A glutamate sits on one helix of this site, right beside a largely hydrophobic patch formed by neighboring helices. The target is a Caenorhabditis glycosyltransferase family 92 protein, possibly just one domain, and the binder is a 124-residue nanobody.

Target sequence: MDNQFDLIFYDRFFNWEVMAGSYIVKNSKFSVDFLTEFSNYEQKLPKGAHGSDNGAIHLFFADKIFPGDLEVDTCREVYYNSWNSADLSAYTGCIRGILGSRTDFGNIRIMKKGTGWSKDDWLTSGLWNPARDFMLHGWKTKQLKTTPSDVLKPIPMKYDQWYNPLAGPIVVERCFIGNTSWSYTPRLLGDRKQIDESLMEYARKVDKEKAKSLGRLSLILENP

Starting nanobody: QVQLVESGGGLVQPGGSLRLSCAASGFLFILYYMNWVRQPPGKGLEWVSGISTTGSTTTYADSVEGRFTIIRDNDKKMVYLQMTSLKTEDTAVYYCAREPLLLRRRGGSQPYVEGQGTQVTVSS

Predicted structure:
């Protein structure tokens, strides 16, 4: 990782949020202060729609990076008057517009879309590549399914199910530092180029939806 | 860094037309009402026209209403002033100016000049 940053975040693939669920932290006073202050942010959540940490992190970033900024104050008003998911999308678009195309904000980096270390598994039909993908997001325990035994049929992938990526049980005696020899379920492995192309196409779709959400932001600001 | 770059000025005869342009960068353009203001020779700034964030509301000084049209393009981050039926009294340096929506809603906002302006001279 780049040693000049205390906190590294990245853009979420399927929308225009900064990813709140995974980030890399240097053990420093800046990082500890940041995380402590953010962990106490629960008391500042709006009463309507707030998006939990996914919503709050955007305003928190902007206040830390641009203290006292009038554009941030405008986005704050949008946030605190949000009552549905479309309002929250306009609010996050407001903050993302202030951040712009920049990735470096003093002690904080926000990596560009598609360069982060985690993806939601369903974006690529449940296919992943161990040389590409570091983390897979979206796996809830109750959504785990048994891999179909018929190897000639494609594995059915729905947004609310996933399959064990390991081809067999974990052998605890092989869990030592540096061991990367894992057996993966072959039918869930995908070609790196195919995975990259699918994510890029999805990112283009997201850019179009972001533009629509910025249009909603303009309407909200004209008709509070 | 905020930039407002005006262009399109020039020398025209009375009754002529000009279209001024303003290119905006370095701020979230859709958070701002945009305005044109002008400074006639030897005088202070006077407000000319304003346009809301969506472009749905336009306003004009009495002296230019019916002759000037303000337009914005949020995709290109541009503001335009289409001037027709120009008079010698329209001779001035023209500036585009941003007006924060938040401060406008609070009743204390005034547009402010940040660019170099573009000279419009109307003479025979």
């Amino acid at each position: 990782m780049d040693n000049q940053f205390d906190l590294i975040f990245y853009d979420r693939f399927f929308n225009w949020e900064v990813m709140a669920g995974s980030y890399i932290v240097k053990n420093s006073k800046f990082s500890v202060d940041f995380l402590t202050e953010f962990s106490n942010y629960e008391q500042k959540l709006p009463k309507g729609a707030h998006g939990s940490d996914n919503g709050a992190i955007h305003l928190f970033f902007a206040d830390k990076i641009f203290p006292g900024d009038l554009e941030v104050d405008t986005c704050r008003e949008v946030y605190y008057n949000s009552w549905n998911s479309a309002d929250l999308s306009a609010y996050t678009g407001c903050i993302r517009g202030i951040l712009g195309s920049r990735t470096d904000f003093g002690n904080i980096r926000i990596m560009k879309k598609g360069t982060g270390w985690s993806k939601d598994d369903w974006l690529t039909s449940g296919l992943w590549n161990p040389a590409r993908d570091f983390m897979l997001h979206g796996w809830k325990t109750k959504q785990l399914k048994t891999t179909p035994s018929d190897v000639l049929k494609p594995i059915p992938m729905k947004y609310d199910q996933w399959y064990n990526p390991l081809a067999g049980p974990i052998v605890v005696e092989r869990c030592f530092i540096g061991n990367t020899s894992w057996s993966y379920t072959p039918r869930l492995l995908g070609d790196r180029k195919q995975i990259d192309e699918s994510l890029m196409e999805y990112a283009r779709k997201v850019d179009k939806e972001k533009a629509k959400s910025l249009g909603r932001l303009s309407l909200i600001l004209e008709n509070p | 860094q905020v930039q407002l770059v005006e262009s399109g000025g020039g020398l025209v005869q009375p009754g002529g037309s000009l279209r001024l342009s303003c290119a905006a960068s370095g701020f979230l353009f859709i958070l701002y009402y945009m305005n044109w203001v002008r400074q006639p020779p030897g005088k202070g700034l006077e407000w000319v026209s304003g346009i809301s964030t969506t472009g749905s509301t336009t306003t004009y000084a009495d002296s230019v209403e019916g002759r000037f049209t303000i337009i914005r393009d949020n995709d290109k981050k541009m503001v335009y002033l289409q001037m027709t039926s120009l008079k010698t009294e329209d001779t001035a340096v023209y500036y585009c100016a941003r007006e924060p929506l938040l401060l406008r809603r609070r009743g204390g906002s005034q547009p402010y000049v940040e660019g170099q302006g573009t000279q419009v001279t109307v003479s025979s």

All structures and binding outcomes here are computed predictions, with nothing measured in an assay. Numbering runs sequentially along each chain and follows no antibody scheme, and the glutamate is target E71. Every swap is in the binder, and each trial is compared with the parent, meaning the best design so far.

## Trial 1: L31Y

From what the model says, L31Y likely diminishes binding sharply. Binder L31, in CDR1, rests against target E71 and T74, and with tyrosine there the nanobody has no reliable placement. The longer, rigid ring probably cannot fit the space leucine occupies.

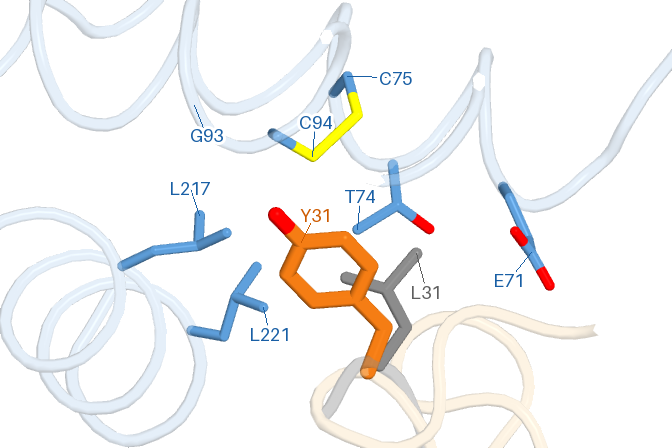
L31Y overlaid on the parent's pose near target E71, T74 and C94, with the old side chain gray, the new one orange and target residues blue. Each close-up shows one of several predicted models, with close polar atoms joined by dashes; only those that persist from model to model count as bonds in the text.

## Trial 2: Y32R

Y32R underperforms the parent by a wide margin in the prediction. Binder Y32 both lies against target E71 and hydrogen-bonds to it. Arginine could in principle pair with that carboxylate, yet no convincing complex emerges, suggesting that opposite charge cannot replace a well-placed ring and hydroxyl.

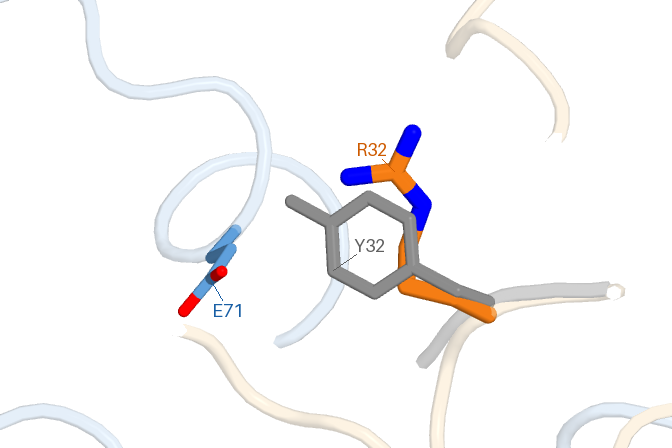
Y32R overlaid on the parent's pose beside target E71.

## Trial 3: I30T

For this binder, I30T is predicted to hinder binding severely. Binder I30 nestles against target L214 and L217, and the swap leaves the pose uncertain. Threonine keeps the beta branch but is smaller and polar, presumably a poor match for those leucines.

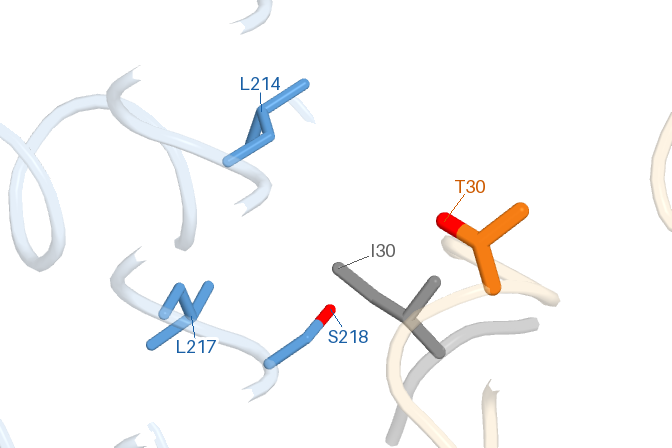
I30T with target L214, L217 and S218.

## Trial 4: L28R

One would expect the L28R variant to bind far more weakly than the parent. Binder L28 covers target C94 and G97 while its backbone hydrogen-bonds to target E71. The model cannot settle on a pose with arginine, plausibly because burying a charge on that nonpolar surface is costly.

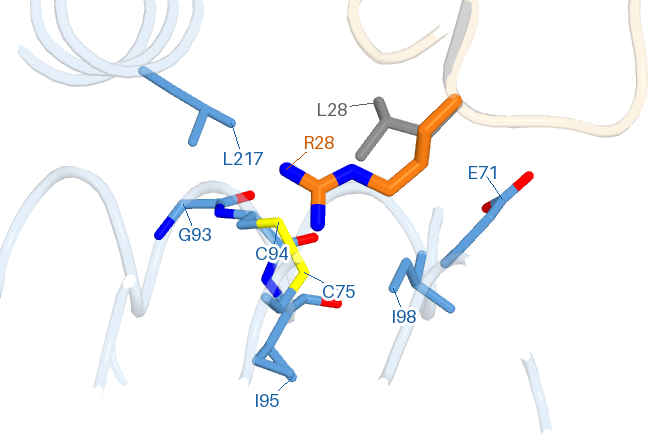
L28R overlaid on the parent's pose near target E71, C94 and I98.

## Trial 5: L28F and L101A

Against the parent, L28F with L101A computes as better, and both swaps carry forward. Binder F28 keeps leucine's contacts and also reaches target L217, while A101 in CDR3 only grazes target L221, which L101 used to lean on. Elsewhere, binder L31 picks up target C94, binder L102 meets target T74, and binder T53 hydrogen-bonds to the backbone of target S218.

The ring may fill the patch more completely, especially as target G97 has no side chain in the way. Since the swaps arrive together, neither can take the credit alone.

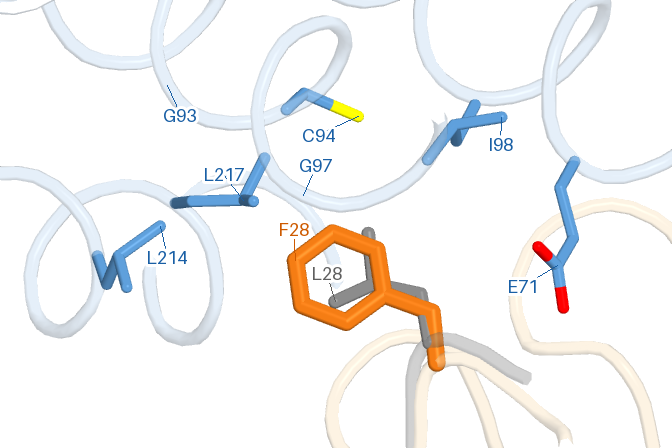
L28F with target E71, C94, G97 and L217.

## Trial 6: L31G

Once L31G is in the sequence, predicted affinity is much lower. Binder L31 contacts target E71 and C94 in this parent, and the glycine variant has no dependable pose. Removing the side chain likely leaves a cavity and may loosen the loop too.

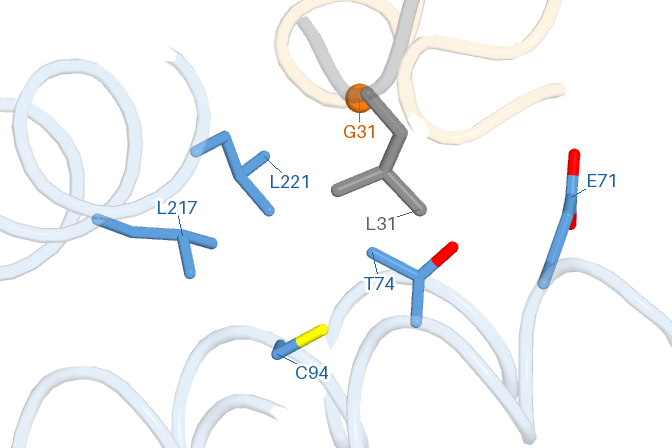
L31G with target E71, T74 and C94.

## Trial 7: Y32V and L103V

According to the model, Y32V with L103V likely weakens binding a great deal. In the parent, binder Y32 engages target E71 and binder L103 rests on target L70, whereas the variant cannot be placed with confidence. Valine shortens both side chains and removes the tyrosine hydroxyl, so either swap or both could be responsible.

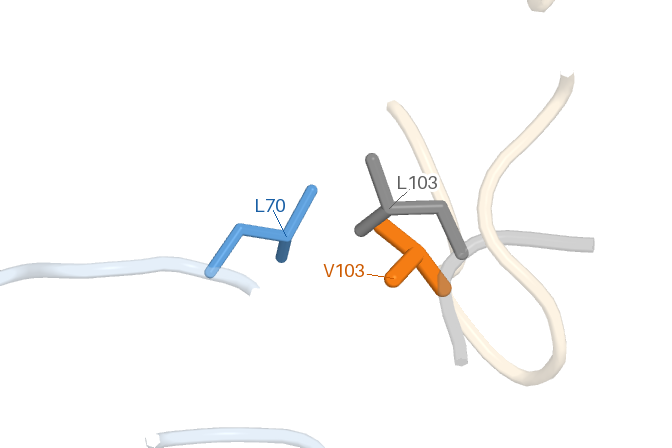
L103V overlaid on the parent's pose beside target L70.

## Trial 8: L102V

L102V roughly matches the parent in predicted binding and is not kept. Binder L102 lies along target D73, T74 and E77, and valine holds on to T74 and E77. Binder T53 also gains contact with target S218 but loses its hydrogen bonds to target E222. Leucine's extra reach seems dispensable on this polar stretch.

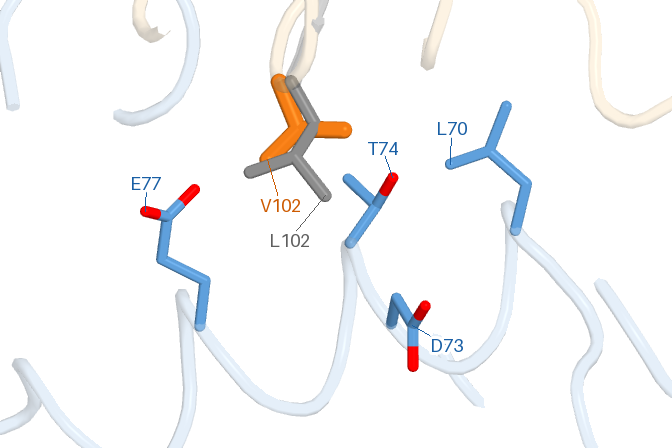
L102V with target D73, T74 and E77.

## Trial 9: F28I

F28I hinders modelled binding, so F28 stays. Isoleucine preserves the backbone hydrogen bond to target E71 and the contact with G97, but trades target C94 and L217 for packing against E71 and I98. This single swap suggests that a flat ring spans the patch better than a compact branched chain.

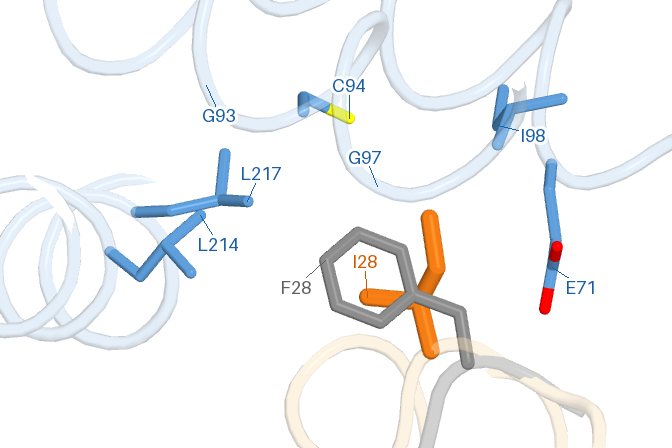
F28I with target E71, C94, G97, I98 and L217.

## Trial 10: L31Y

On the current parent, one would expect L31Y to give much weaker binding. Binder L31 sits against target E71 and C94, and tyrosine again leaves no trustworthy pose. Taken with the glycine result, this points to a snug space that needs filling but has little room to spare.

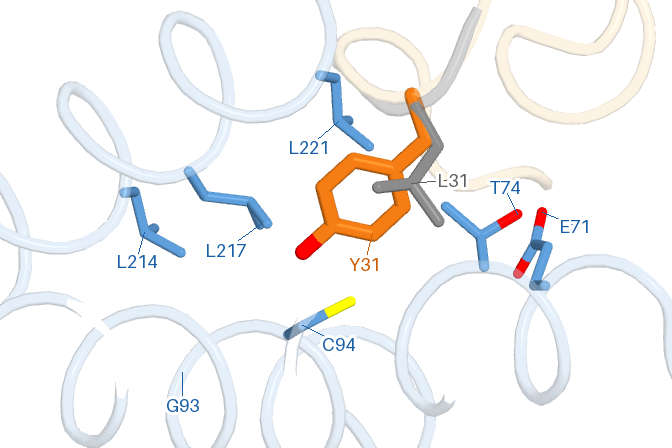
L31Y overlaid on the parent's pose near target E71, C94, L217 and L221.

## Trial 11: Y32F and S52T

Y32F with S52T computes as worse than the parent. Binder F32 still touches target E71 but cannot hydrogen-bond to it. In CDR2, binder T52 retains serine's hydrogen bond and packing with target E222, and binder Y33 gains a hydrogen bond to the backbone of target L221. The missing hydroxyl at position 32 is the likelier cause, though this trial does not separate the swaps.

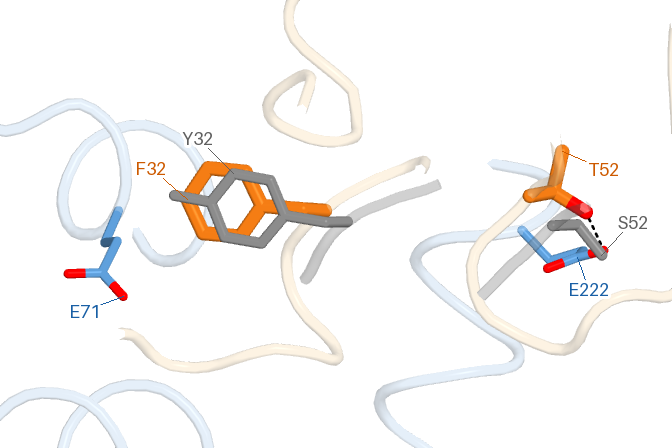
Y32F and S52T with target E71 and E222.

## Trial 12: R105D

With R105D in place, expected affinity drops steeply. Binder R105 forms a salt bridge with target E77 and leans on target P224, while the aspartate variant has no well-defined pose. A short acidic side chain probably forfeits both interactions and may be repelled by the glutamate.

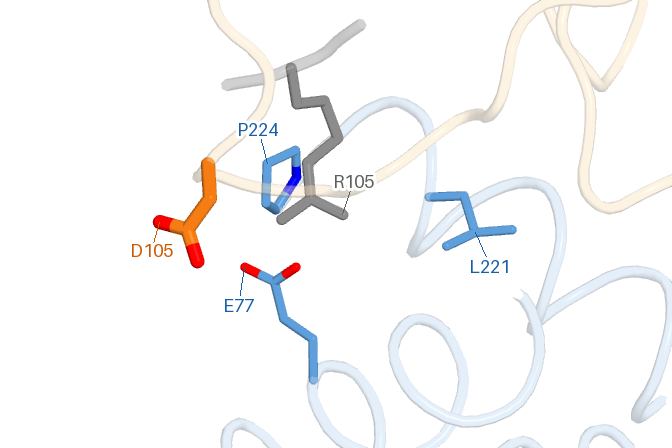
R105D overlaid on the parent's pose near target E77, L221 and P224.

## Trial 13: L102R

Going by the model, L102R likely has little effect on binding, and L102 stays. Arginine remains against target D73 and E77 and adds a salt bridge to D73, but loses target T74. The new ion pair may only repay the lost packing and the cost of shedding water. As with valine, the position looks tolerant.

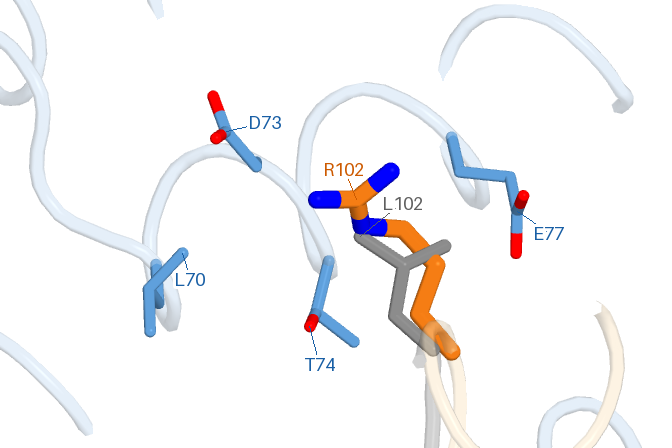
L102R with target D73, T74 and E77.

## Trial 14: F27D

F27D falls far short of the parent in predicted binding. Binder F27 only brushes target E71, so direct contacts do not explain why the pose becomes unreliable. The ring may support the shape of CDR1, or a negative charge near that glutamate may be unfavorable.

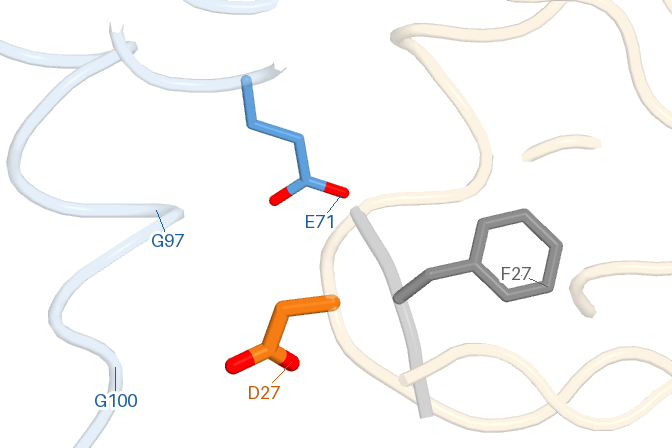
F27D overlaid on the parent's pose near target E71, G97 and G100.

## Trial 15: G108Q

For this nanobody, G108Q is predicted to help binding, and it carries forward. Neither residue at this CDR3 position makes lasting contact with the target, so the interface offers no explanation. Replacing glycine might restrict the loop in a useful way.

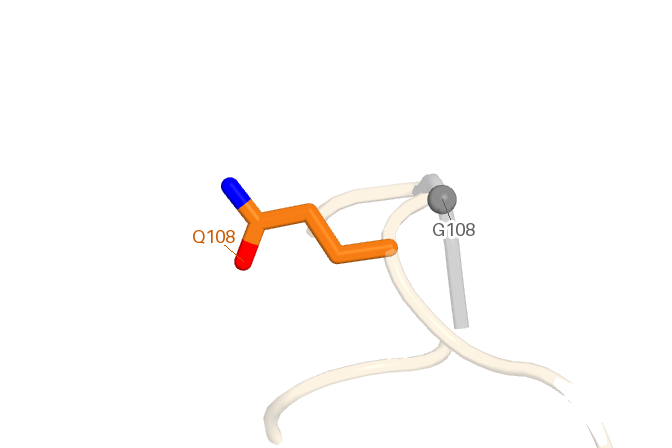
G108Q, with no target residue close enough to draw.

## Trial 16: P111M

The P111M variant is expected to bind more tightly than the parent and takes its place. Binder position 111, late in CDR3, has no consistent target contact before or after. Any benefit is presumably indirect, perhaps from lifting proline's constraint on the backbone.

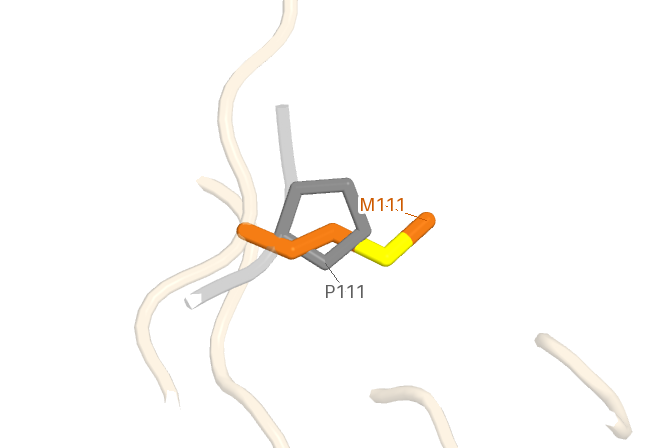
P111M, with no target residue near enough to show.

## Trial 17: F28N and G55S

F28N with G55S comes out far worse than the parent in the model. Binder N28 keeps the backbone hydrogen bond to target E71 and still touches G97, but loses target C94 and L217. Binder position 55 only skims target E222 either way. Binder L31 also loses target L221, while new hydrogen bonds involving backbone atoms link binder T53 to target E222 and binder R105 to target L221.

A small polar side chain on the hydrophobic patch is the probable cause, consistent with the other swaps at position 28, although G55S is never tested alone.

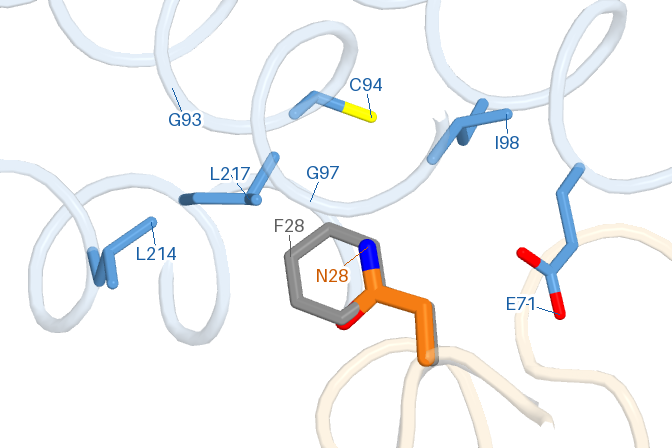
F28N with target E71, C94, G97 and L217.

## The overall best and what the target favors

The best design carries L28F, L101A, G108Q and P111M. It is predicted to bind far better than the start, with a confidently modelled interface.

Final nanobody: QVQLVESGGGLVQPGGSLRLSCAASGFFFILYYMNWVRQPPGKGLEWVSGISTTGSTTTYADSVEGRFTIIRDNDKKMVYLQMTSLKTEDTAVYYCAREPALLRRRGQSQMYVEGQGTQVTVSS

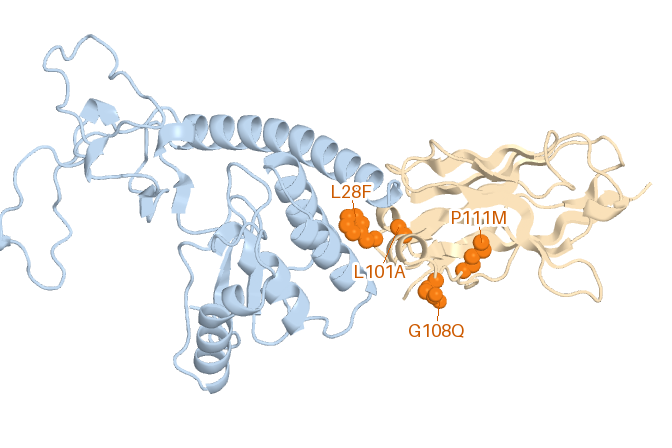
The whole final complex, with the target pale blue, the binder pale orange and the side chains that differ from the start as orange spheres.

The predictions favor a hydrophobic CDR1 that also satisfies target E71. That means phenylalanine at binder 28 across target C94, G97 and L217, isoleucine at 30 against target L214 and L217, a leucine-sized side chain at 31, and tyrosine at 32 to hydrogen-bond to the glutamate. Binder F27 is worth keeping despite its marginal contact.

In CDR3, the modelled interface pairs binder R105 and R106 with target E77 and sets binder P100 and L103 against target L70, though only R105 among these is tested alone. Binder 102 accepts leucine, valine or arginine, and Q108 and M111 are favored without steady contacts. In CDR2, the small hydroxyl-bearing S52, T53, T54 and S56 supply hydrogen bonds around target S218 and E222.

The predictions argue against polar or charged side chains at binder 28 and 30, glycine or a bulky ring at 31, replacing the tyrosine at 32, and acidic residues at 27 or 105.